# Nanobody variants against an Immunity protein 63 domain-containing protein

The target is an Immunity protein 63 domain-containing protein from Rhizobium leguminosarum.

Target sequence: MQFQGDGMATPYVDLRDNDEIYYVVEERGVELERVKCSSIDDVLYFLFSDITHDMASSHAATHGKPGTEFRRLMFQEQLRLLELASKEWRLKRELEIEEVLRKAPYNDGIT

Starting nanobody, numbered sequentially rather than by an antibody scheme: EVQLVESGGGVVQPGGSLRLSCAASGSRFRYLFLYWYRQAAGIERELIATIPPFGRTSYVDSVKGRFTISRDNSENTMYLQMNSLRAEDTGLYYCAAVNTGSPRAKEYWGQGTLVTVSS

The two are predicted to dock like this:
Amino acid sequence: MQFQGDGMATPYVDLRDNDEIYYVVEERGVELERVKCSSIDDVLYFLFSDITHDMASSHAATHGKPGTEFRRLMFQEQLRLLELASKEWRLKRELEIEEVLRKAPYNDGIT
Amino acid sequence: EVQLVESGGGVVQPGGSLRLSCAASGSRFRYLFLYWYRQAAGIERELIATIPPFGRTSYVDSVKGRFTISRDNSENTMYLQMNSLRAEDTGLYYCAAVNTGSPRAKEYWGQGTLVTVSS
């Protein structure tokens, strides 16, 4: 059985000596992303957004219907999960999703 | 930053086959929503196939049954297998990616690879 470690991007928090906080994603020793956080709330938002994104992706993969684009169900479920933790996090994610959809609208018309 | 590089374009006769590749770097590939677009001369770019991180692929009717999109997460590469090619399939083929994770939501494009189907 092959491990998934080669595809796993593990997030961690980097607290610098000058009190700067970073949310860092690293894979196989290579830094992929580094996001400056203005607060611990930002760190938790990024962490929960990653977790709920994975959960929502799995949900959409098993509950998807022909003619309905994958992201539609995935985004709905992610927002539902985030709201369980924080209405403010849900709202924040809604704005991010709106920006994604402005650039890449849903493609319900292809199957 | 995601960088996408297409390859595999070329000249082929009607009825022939080609396989396009899109190599991705710089992001968690398994979280990317991946797309193939094409653009014929004088026409706007057309979405032709999609493959999410998990689940069902989708195609525009004009390529359904002839084209197959796939991904290999261990090689950070997406593919488009094109069979039964027709003259109207001629165009510049682009891969695109959308990272839907927060705060990394962004759309990325490759440079395109040319496919010419001619007698």

All structures and binding outcomes here are computed predictions, and none has been measured in an experiment.

## CDR1 and CDR2

The first candidate, S27R+R28K in CDR1, is predicted to bind worse than the start, which remains the running best. In the start, binder Ser27 only grazes the target, while Arg28 lies against target Ala9 and Val25 and forms a salt bridge with Asp50. The variant cannot be placed reliably. Lysine keeps the charge but lacks arginine's broad guanidinium group, which may matter, though either replacement could be responsible.

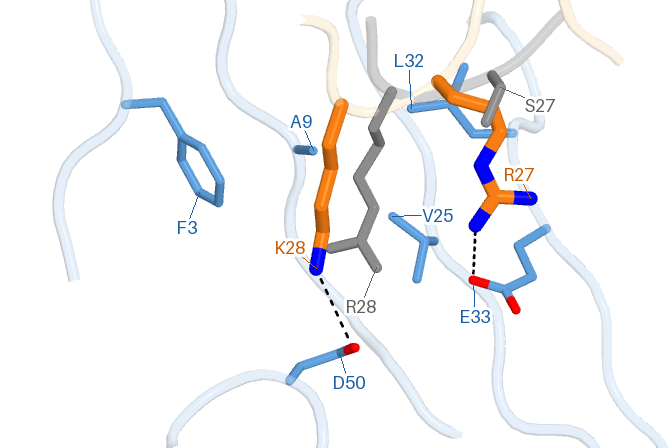
S27R+R28K near target Ala9, Val25, Leu32 and Asp50, with old side chains in gray, new ones in orange and target residues in blue. Throughout, dashed lines are the polar contacts of just the one model drawn; the description keeps to bonds found in a majority of the models.

S27D+P52K also reduces predicted binding. The binder's Pro52, in CDR2, normally rests on target Phe70, whereas Ser27 makes little contact. The variant's placement is uncertain, but a long, charged lysine seems a poor substitute for a compact, nonpolar ring.

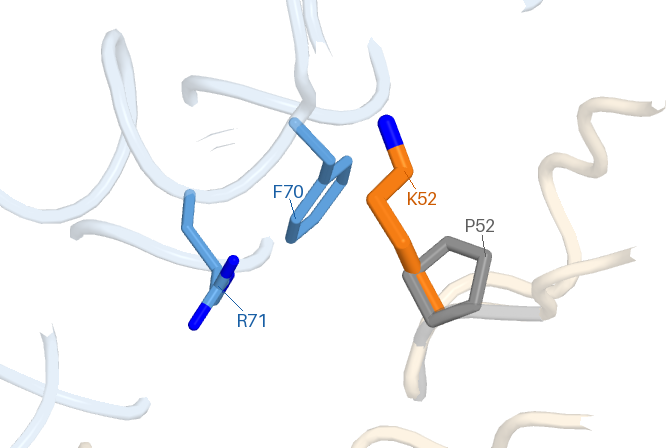
P52K, overlaid on the earlier design's pose, beside target Phe70 and Arg71.

## CDR2 and CDR3

With F54K+R104I, predicted binding is essentially unchanged, and neither replacement is kept. In CDR2, Phe54 leaned on target Ser57, while Lys54 makes a salt bridge with target Asp54 and a hydrogen bond to target Ser58. In CDR3, Ile104 gives up the salt bridge from Arg104 to target Glu33, which now takes a hydrogen bond from binder Ser102. Binder Tyr31 and Pro103 also lose some packing, so gains and losses may cancel.

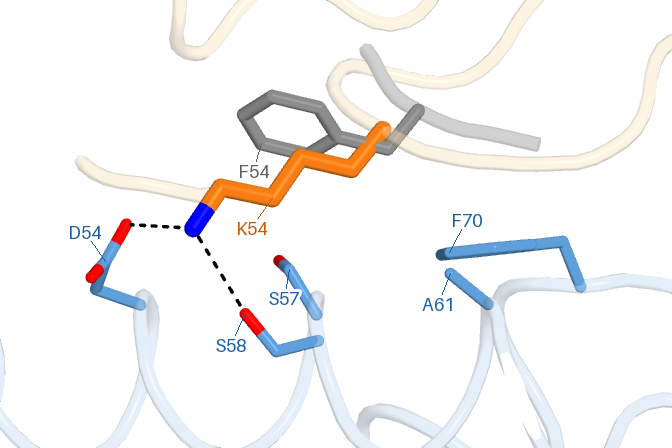
F54K among target Asp54, Ser57, Ser58 and Ala61.

P52K alone underperforms the start in silico. Again no dependable pose emerges, so this replacement is enough to unsettle the modelled complex without S27D. The proline's fit against target Phe70, or its restraint of the CDR2 backbone, is probably hard to replace.

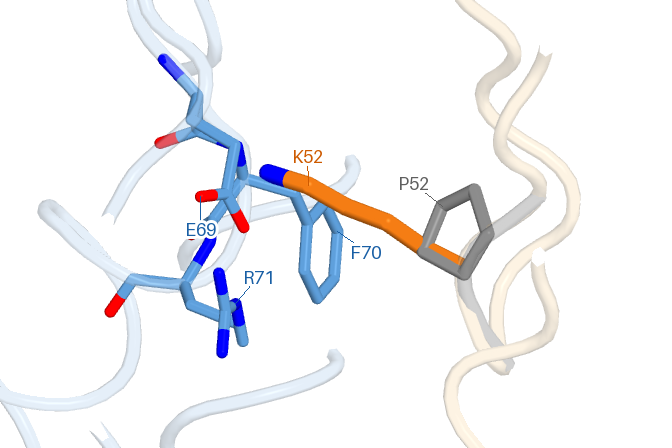
P52K, superimposed on the earlier design's pose, with target Glu69, Phe70 and Arg71.

F54K+E107Q is predicted to bind better and becomes the running best. Binder Lys54 again pairs with target Asp54 and hydrogen-bonds to target Ser58. In CDR3, Glu107 lay against target Lys103, which Gln107 only brushes. Binder Tyr31 loses its packing against target Asp54, and binder Tyr35 its hydrogen bond to target Arg71. Lysine plausibly suits this acidic stretch of helix, but it brought no net gain alongside R104I, and neither replacement is tested alone.

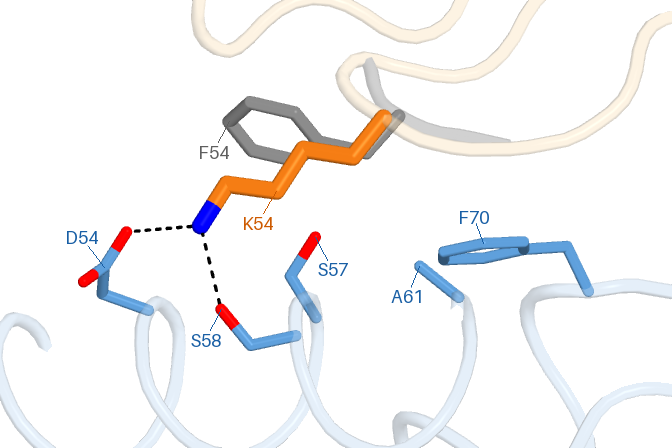
F54K facing target Asp54, Ser57 and Ser58.

On this new background, P52N is predicted to bind far more weakly. Where binder Pro52 met target Phe70, the asparagine variant finds no trustworthy placement. Asparagine is small and neutral, so lysine's length and charge are unlikely to be the whole problem at this position. Losing the rigid, nonpolar ring would account for both.

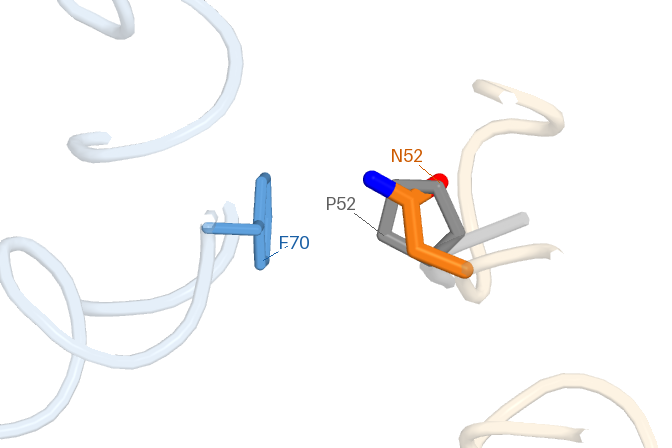
P52N next to target Phe70.

## CDR1 and its CDR2 neighbours

Predicted binding is reduced by Y35D+G55M. Binder Tyr35, in CDR1, skims target Glu69, Arg71 and Asn107, and binder Gly55, in CDR2, skims target Ala61. Neither new side chain holds a lasting contact, so the contacts explain little. Removing an aromatic ring or a flexible glycine might instead disturb the nanobody's own shape.

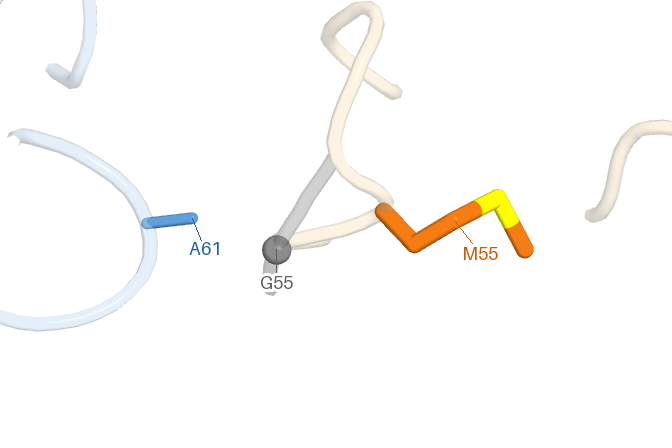
G55M near target Ala61.

The CDR1 candidate R28L+R30K underperforms the running best in silico. Binder Leu28 touches target Leu32, in place of arginine's contacts with Ala9, Val25 and Asp50. Binder Lys30 forms a salt bridge with target Glu27, where Arg30 was hardly engaged, and binder Tyr31 picks up Glu27 and Leu32. The loop appears to shift, and its new contacts may not repay the loss of those made by binder Arg28.

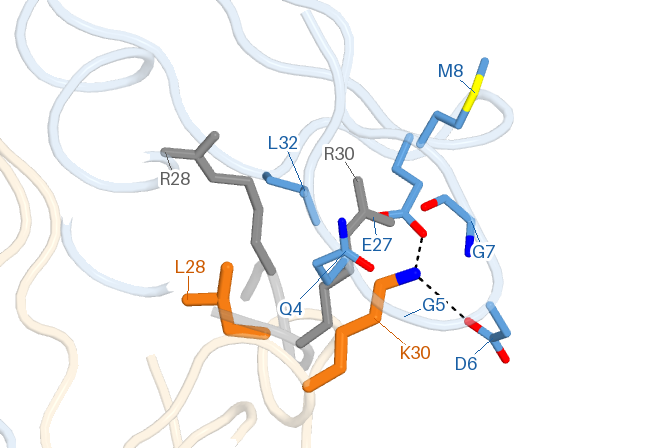
R28L+R30K with target Gly7, Met8, Glu27 and Leu32.

R30T leaves predicted binding about the same and is not carried forward. Binder Arg30 only grazes target Met8 and Ala9, and threonine finds no regular partner, while binder Arg28 gains a salt bridge to target Glu33. This tolerance points to R28L as the likelier cause of the previous loss.

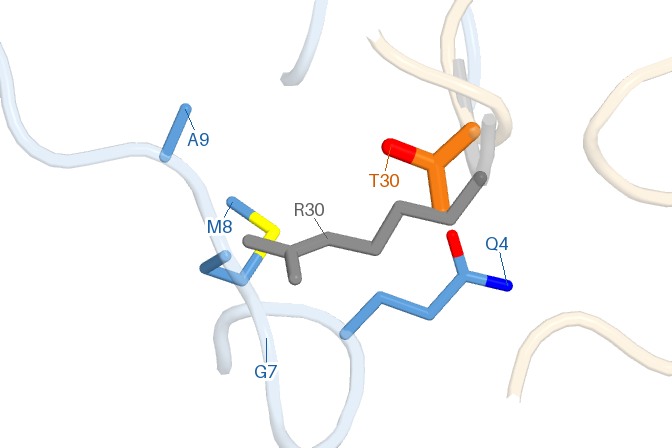
R30T near target Gln4, Gly7, Met8 and Ala9.

P52N+S58N, both in CDR2, is predicted to bind far worse. In the running best, binder Pro52 contacts target Phe70 and binder Ser58 sits against target Ile110 and Thr111. The variant has no reliable pose to compare. Since P52N already causes a large loss alone, little can be inferred about S58N.

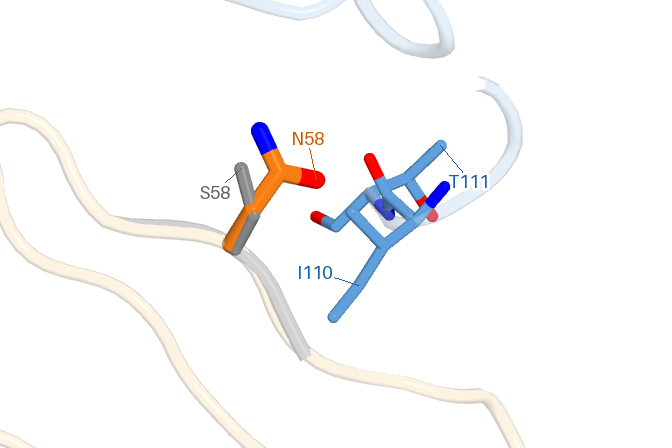
S58N, overlaid on the earlier design's pose, beside target Ile110 and Thr111.

F33Y performs on a par with the running best in silico and is set aside. The binder's Phe33, in CDR1, contacts target Phe70, Arg71 and Met74, and tyrosine keeps the latter two. Binder Arg56 moves against Phe70, while binder Lys54 loses its salt bridge. The site seems to accommodate a hydroxyl without benefiting from it.

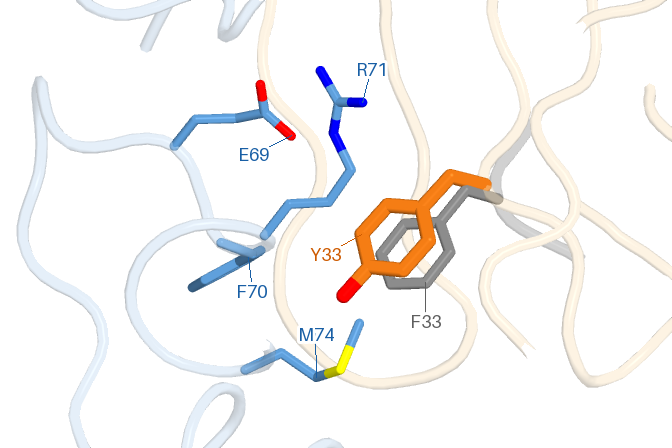
F33Y with target Phe70, Arg71 and Met74.

## CDR3 and CDR1 along the target's helices

Y31K+P103S greatly improves predicted binding and becomes the running best. In CDR1, Tyr31 scarcely reached target Asp54, whereas Lys31 forms salt bridges with both Asp50 and Asp54. In CDR3, Pro103 rested on target Phe46, whereas Ser103 hydrogen-bonds to target Glu33. Binder Ser102 gains a hydrogen bond to target Ser49, and binder Lys54 loses its bridge to Asp54. Both replacements offer polar partners to acidic side chains, a plausible source of the gain, but their shares cannot be separated.

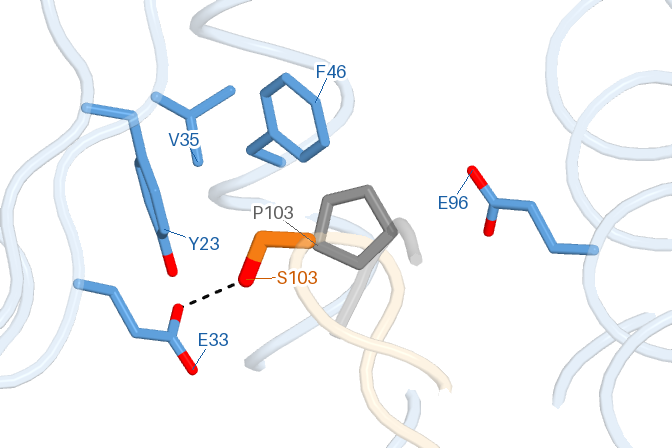
P103S among target Glu33, Val35, Phe46 and Glu96.

Adding K106G in CDR3 gives a candidate predicted to bind far more tightly, and it is carried forward. Binder Lys106 only brushed target Lys103, and glycine makes no persistent contact, though binder Gln107 now settles against target Ala104. So small a contact change hardly explains so large a gain. Relief of repulsion between the two lysines, or greater backbone freedom, may lie behind it.

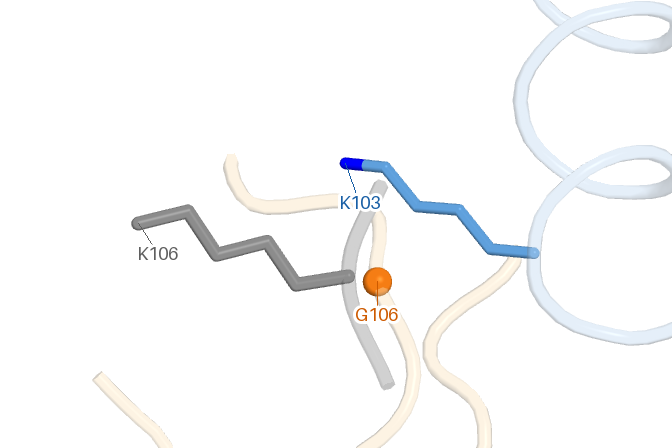
K106G beside target Lys103.

With F33N, predicted binding is about unchanged, so Phe33 stays. Binder Asn33 keeps only target Arg71 of the ring's former partners, but binder Pro53 now covers target Phe70, and binder Thr100 reaches Arg71 and Met74. Neighbours apparently compensate for the smaller side chain.

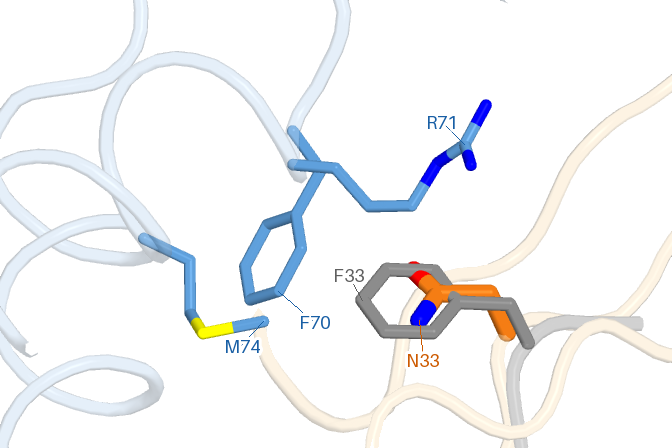
F33N facing target Phe70, Arg71 and Met74.

## CDR2 and the surrounding loops

G26F+S58R is predicted to bind worse than the running best. In CDR2, Arg58 keeps the serine's contact with target Ile110, drops Thr111, and hydrogen-bonds to the target backbone at Lys65 and Thr68. In CDR1, Gly26 skimmed target Leu32, and Phe26 finds no stable partner. Binder Ser27 engages Leu32, while binder Arg28 gains a bridge to target Glu33 but leaves Ala9 and Val25. That displacement may be the cost, although neither replacement is isolated.

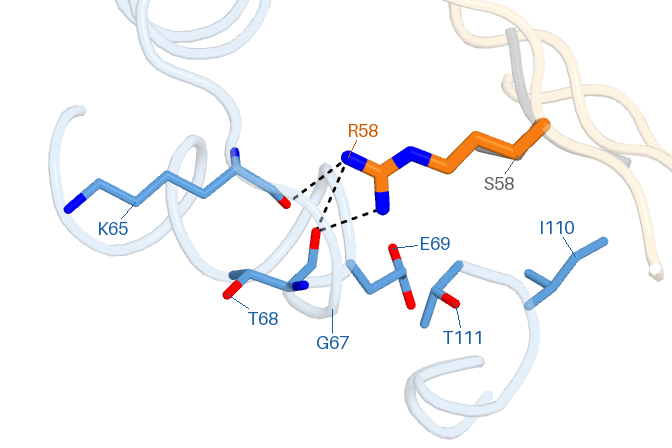
S58R with target Lys65, Thr68, Ile110 and Thr111.

P52A+G101I also underperforms in silico. Unlike lysine or asparagine, alanine at binder position 52 retains a modelled contact with target Phe70. In CDR3, Gly101 lightly touched target His53 and Arg93, and Ile101 presses against Ser49 and His53. Binder Ser102 loses its hold on target Tyr45, and binder Lys54 its hydrogen bond to target Ser58. The added bulk may disrupt polar contacts, or the missing proline may be responsible.

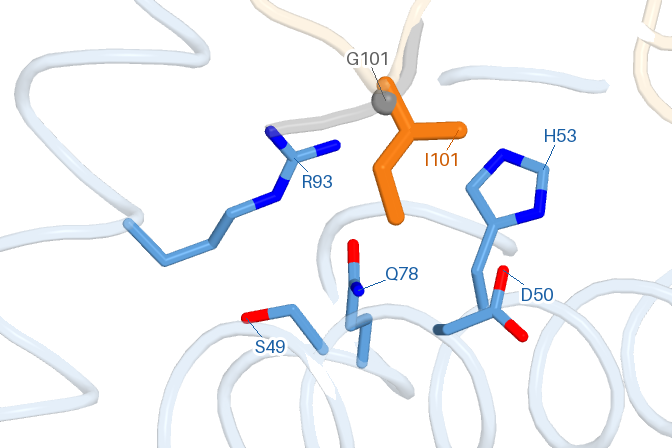
G101I among target Ser49, Asp50, His53 and Arg93.

K54H+T57Q, both in CDR2, leaves predicted binding much the same and is not kept. Binder His54 gives up lysine's hydrogen bond to target Ser58 and only skims the helix, while binder position 57 grazes target Thr111 with either side chain. Binder Val60 takes over from Thr50 against target Ile110. Lys54 thus seems dispensable here, perhaps because binder Lys31 already pairs with target Asp54.

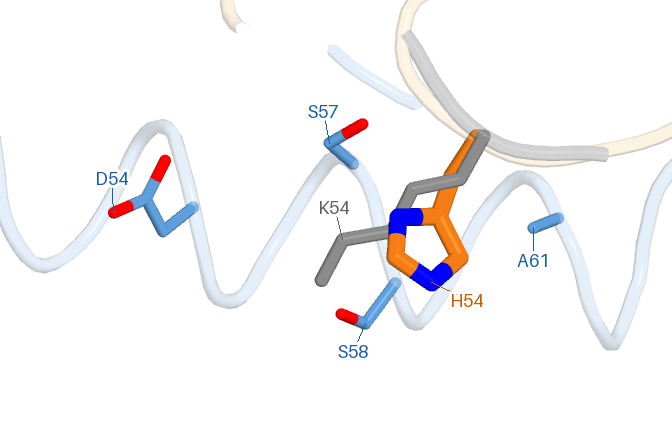
K54H near target Asp54, Ser57, Ser58 and Ala61.

## The whole interface

The best design overall carries Y31K+F54K+P103S+K106G+E107Q. It is predicted to bind far better than the start, with a confidently modelled interface.

Final nanobody: EVQLVESGGGVVQPGGSLRLSCAASGSRFRKLFLYWYRQAAGIERELIATIPPKGRTSYVDSVKGRFTISRDNSENTMYLQMNSLRAEDTGLYYCAAVNTGSSRAGQYWGQGTLVTVSS

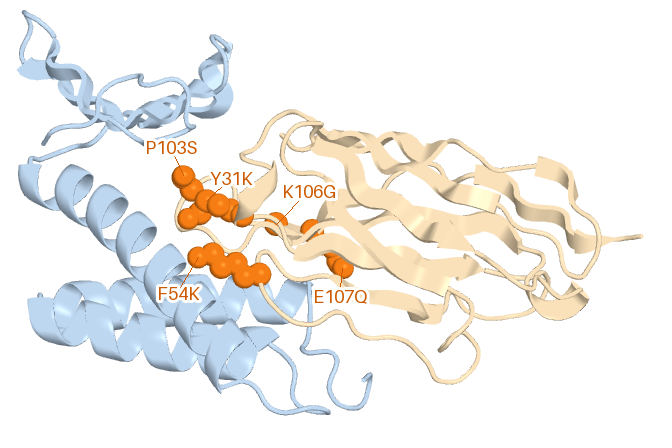
The final complex, with the target in pale blue, the binder in pale orange and side chains that differ from the start as orange spheres.

The predictions favor positive CDR1 side chains facing target Asp50 and Asp54: lysine at binder position 31, and arginine at 28, which also lies against target Ala9, Pro11 and Val25. In CDR2 they favor proline at 52 against target Phe70. In CDR3 they favor small polar residues, with Thr100 hydrogen-bonding to target His53, Ser102 to target Tyr45, Ser49 and Glu96, and Ser103 to target Glu33. Glycine in place of binder Lys106 gives the clearest gain from a single replacement. Binder Leu47, Thr50, Ser58 and Lys64 complete the modelled interface along the target's C-terminal loop.

Binder positions 30, 33, 54 and 57 appear more tolerant. The firmest thing to avoid is lysine or asparagine at 52. On the weaker evidence of paired replacements, the predictions also disfavor removing binder Arg28 or Tyr35, and putting bulky side chains in place of the glycines at 26, 55 and 101.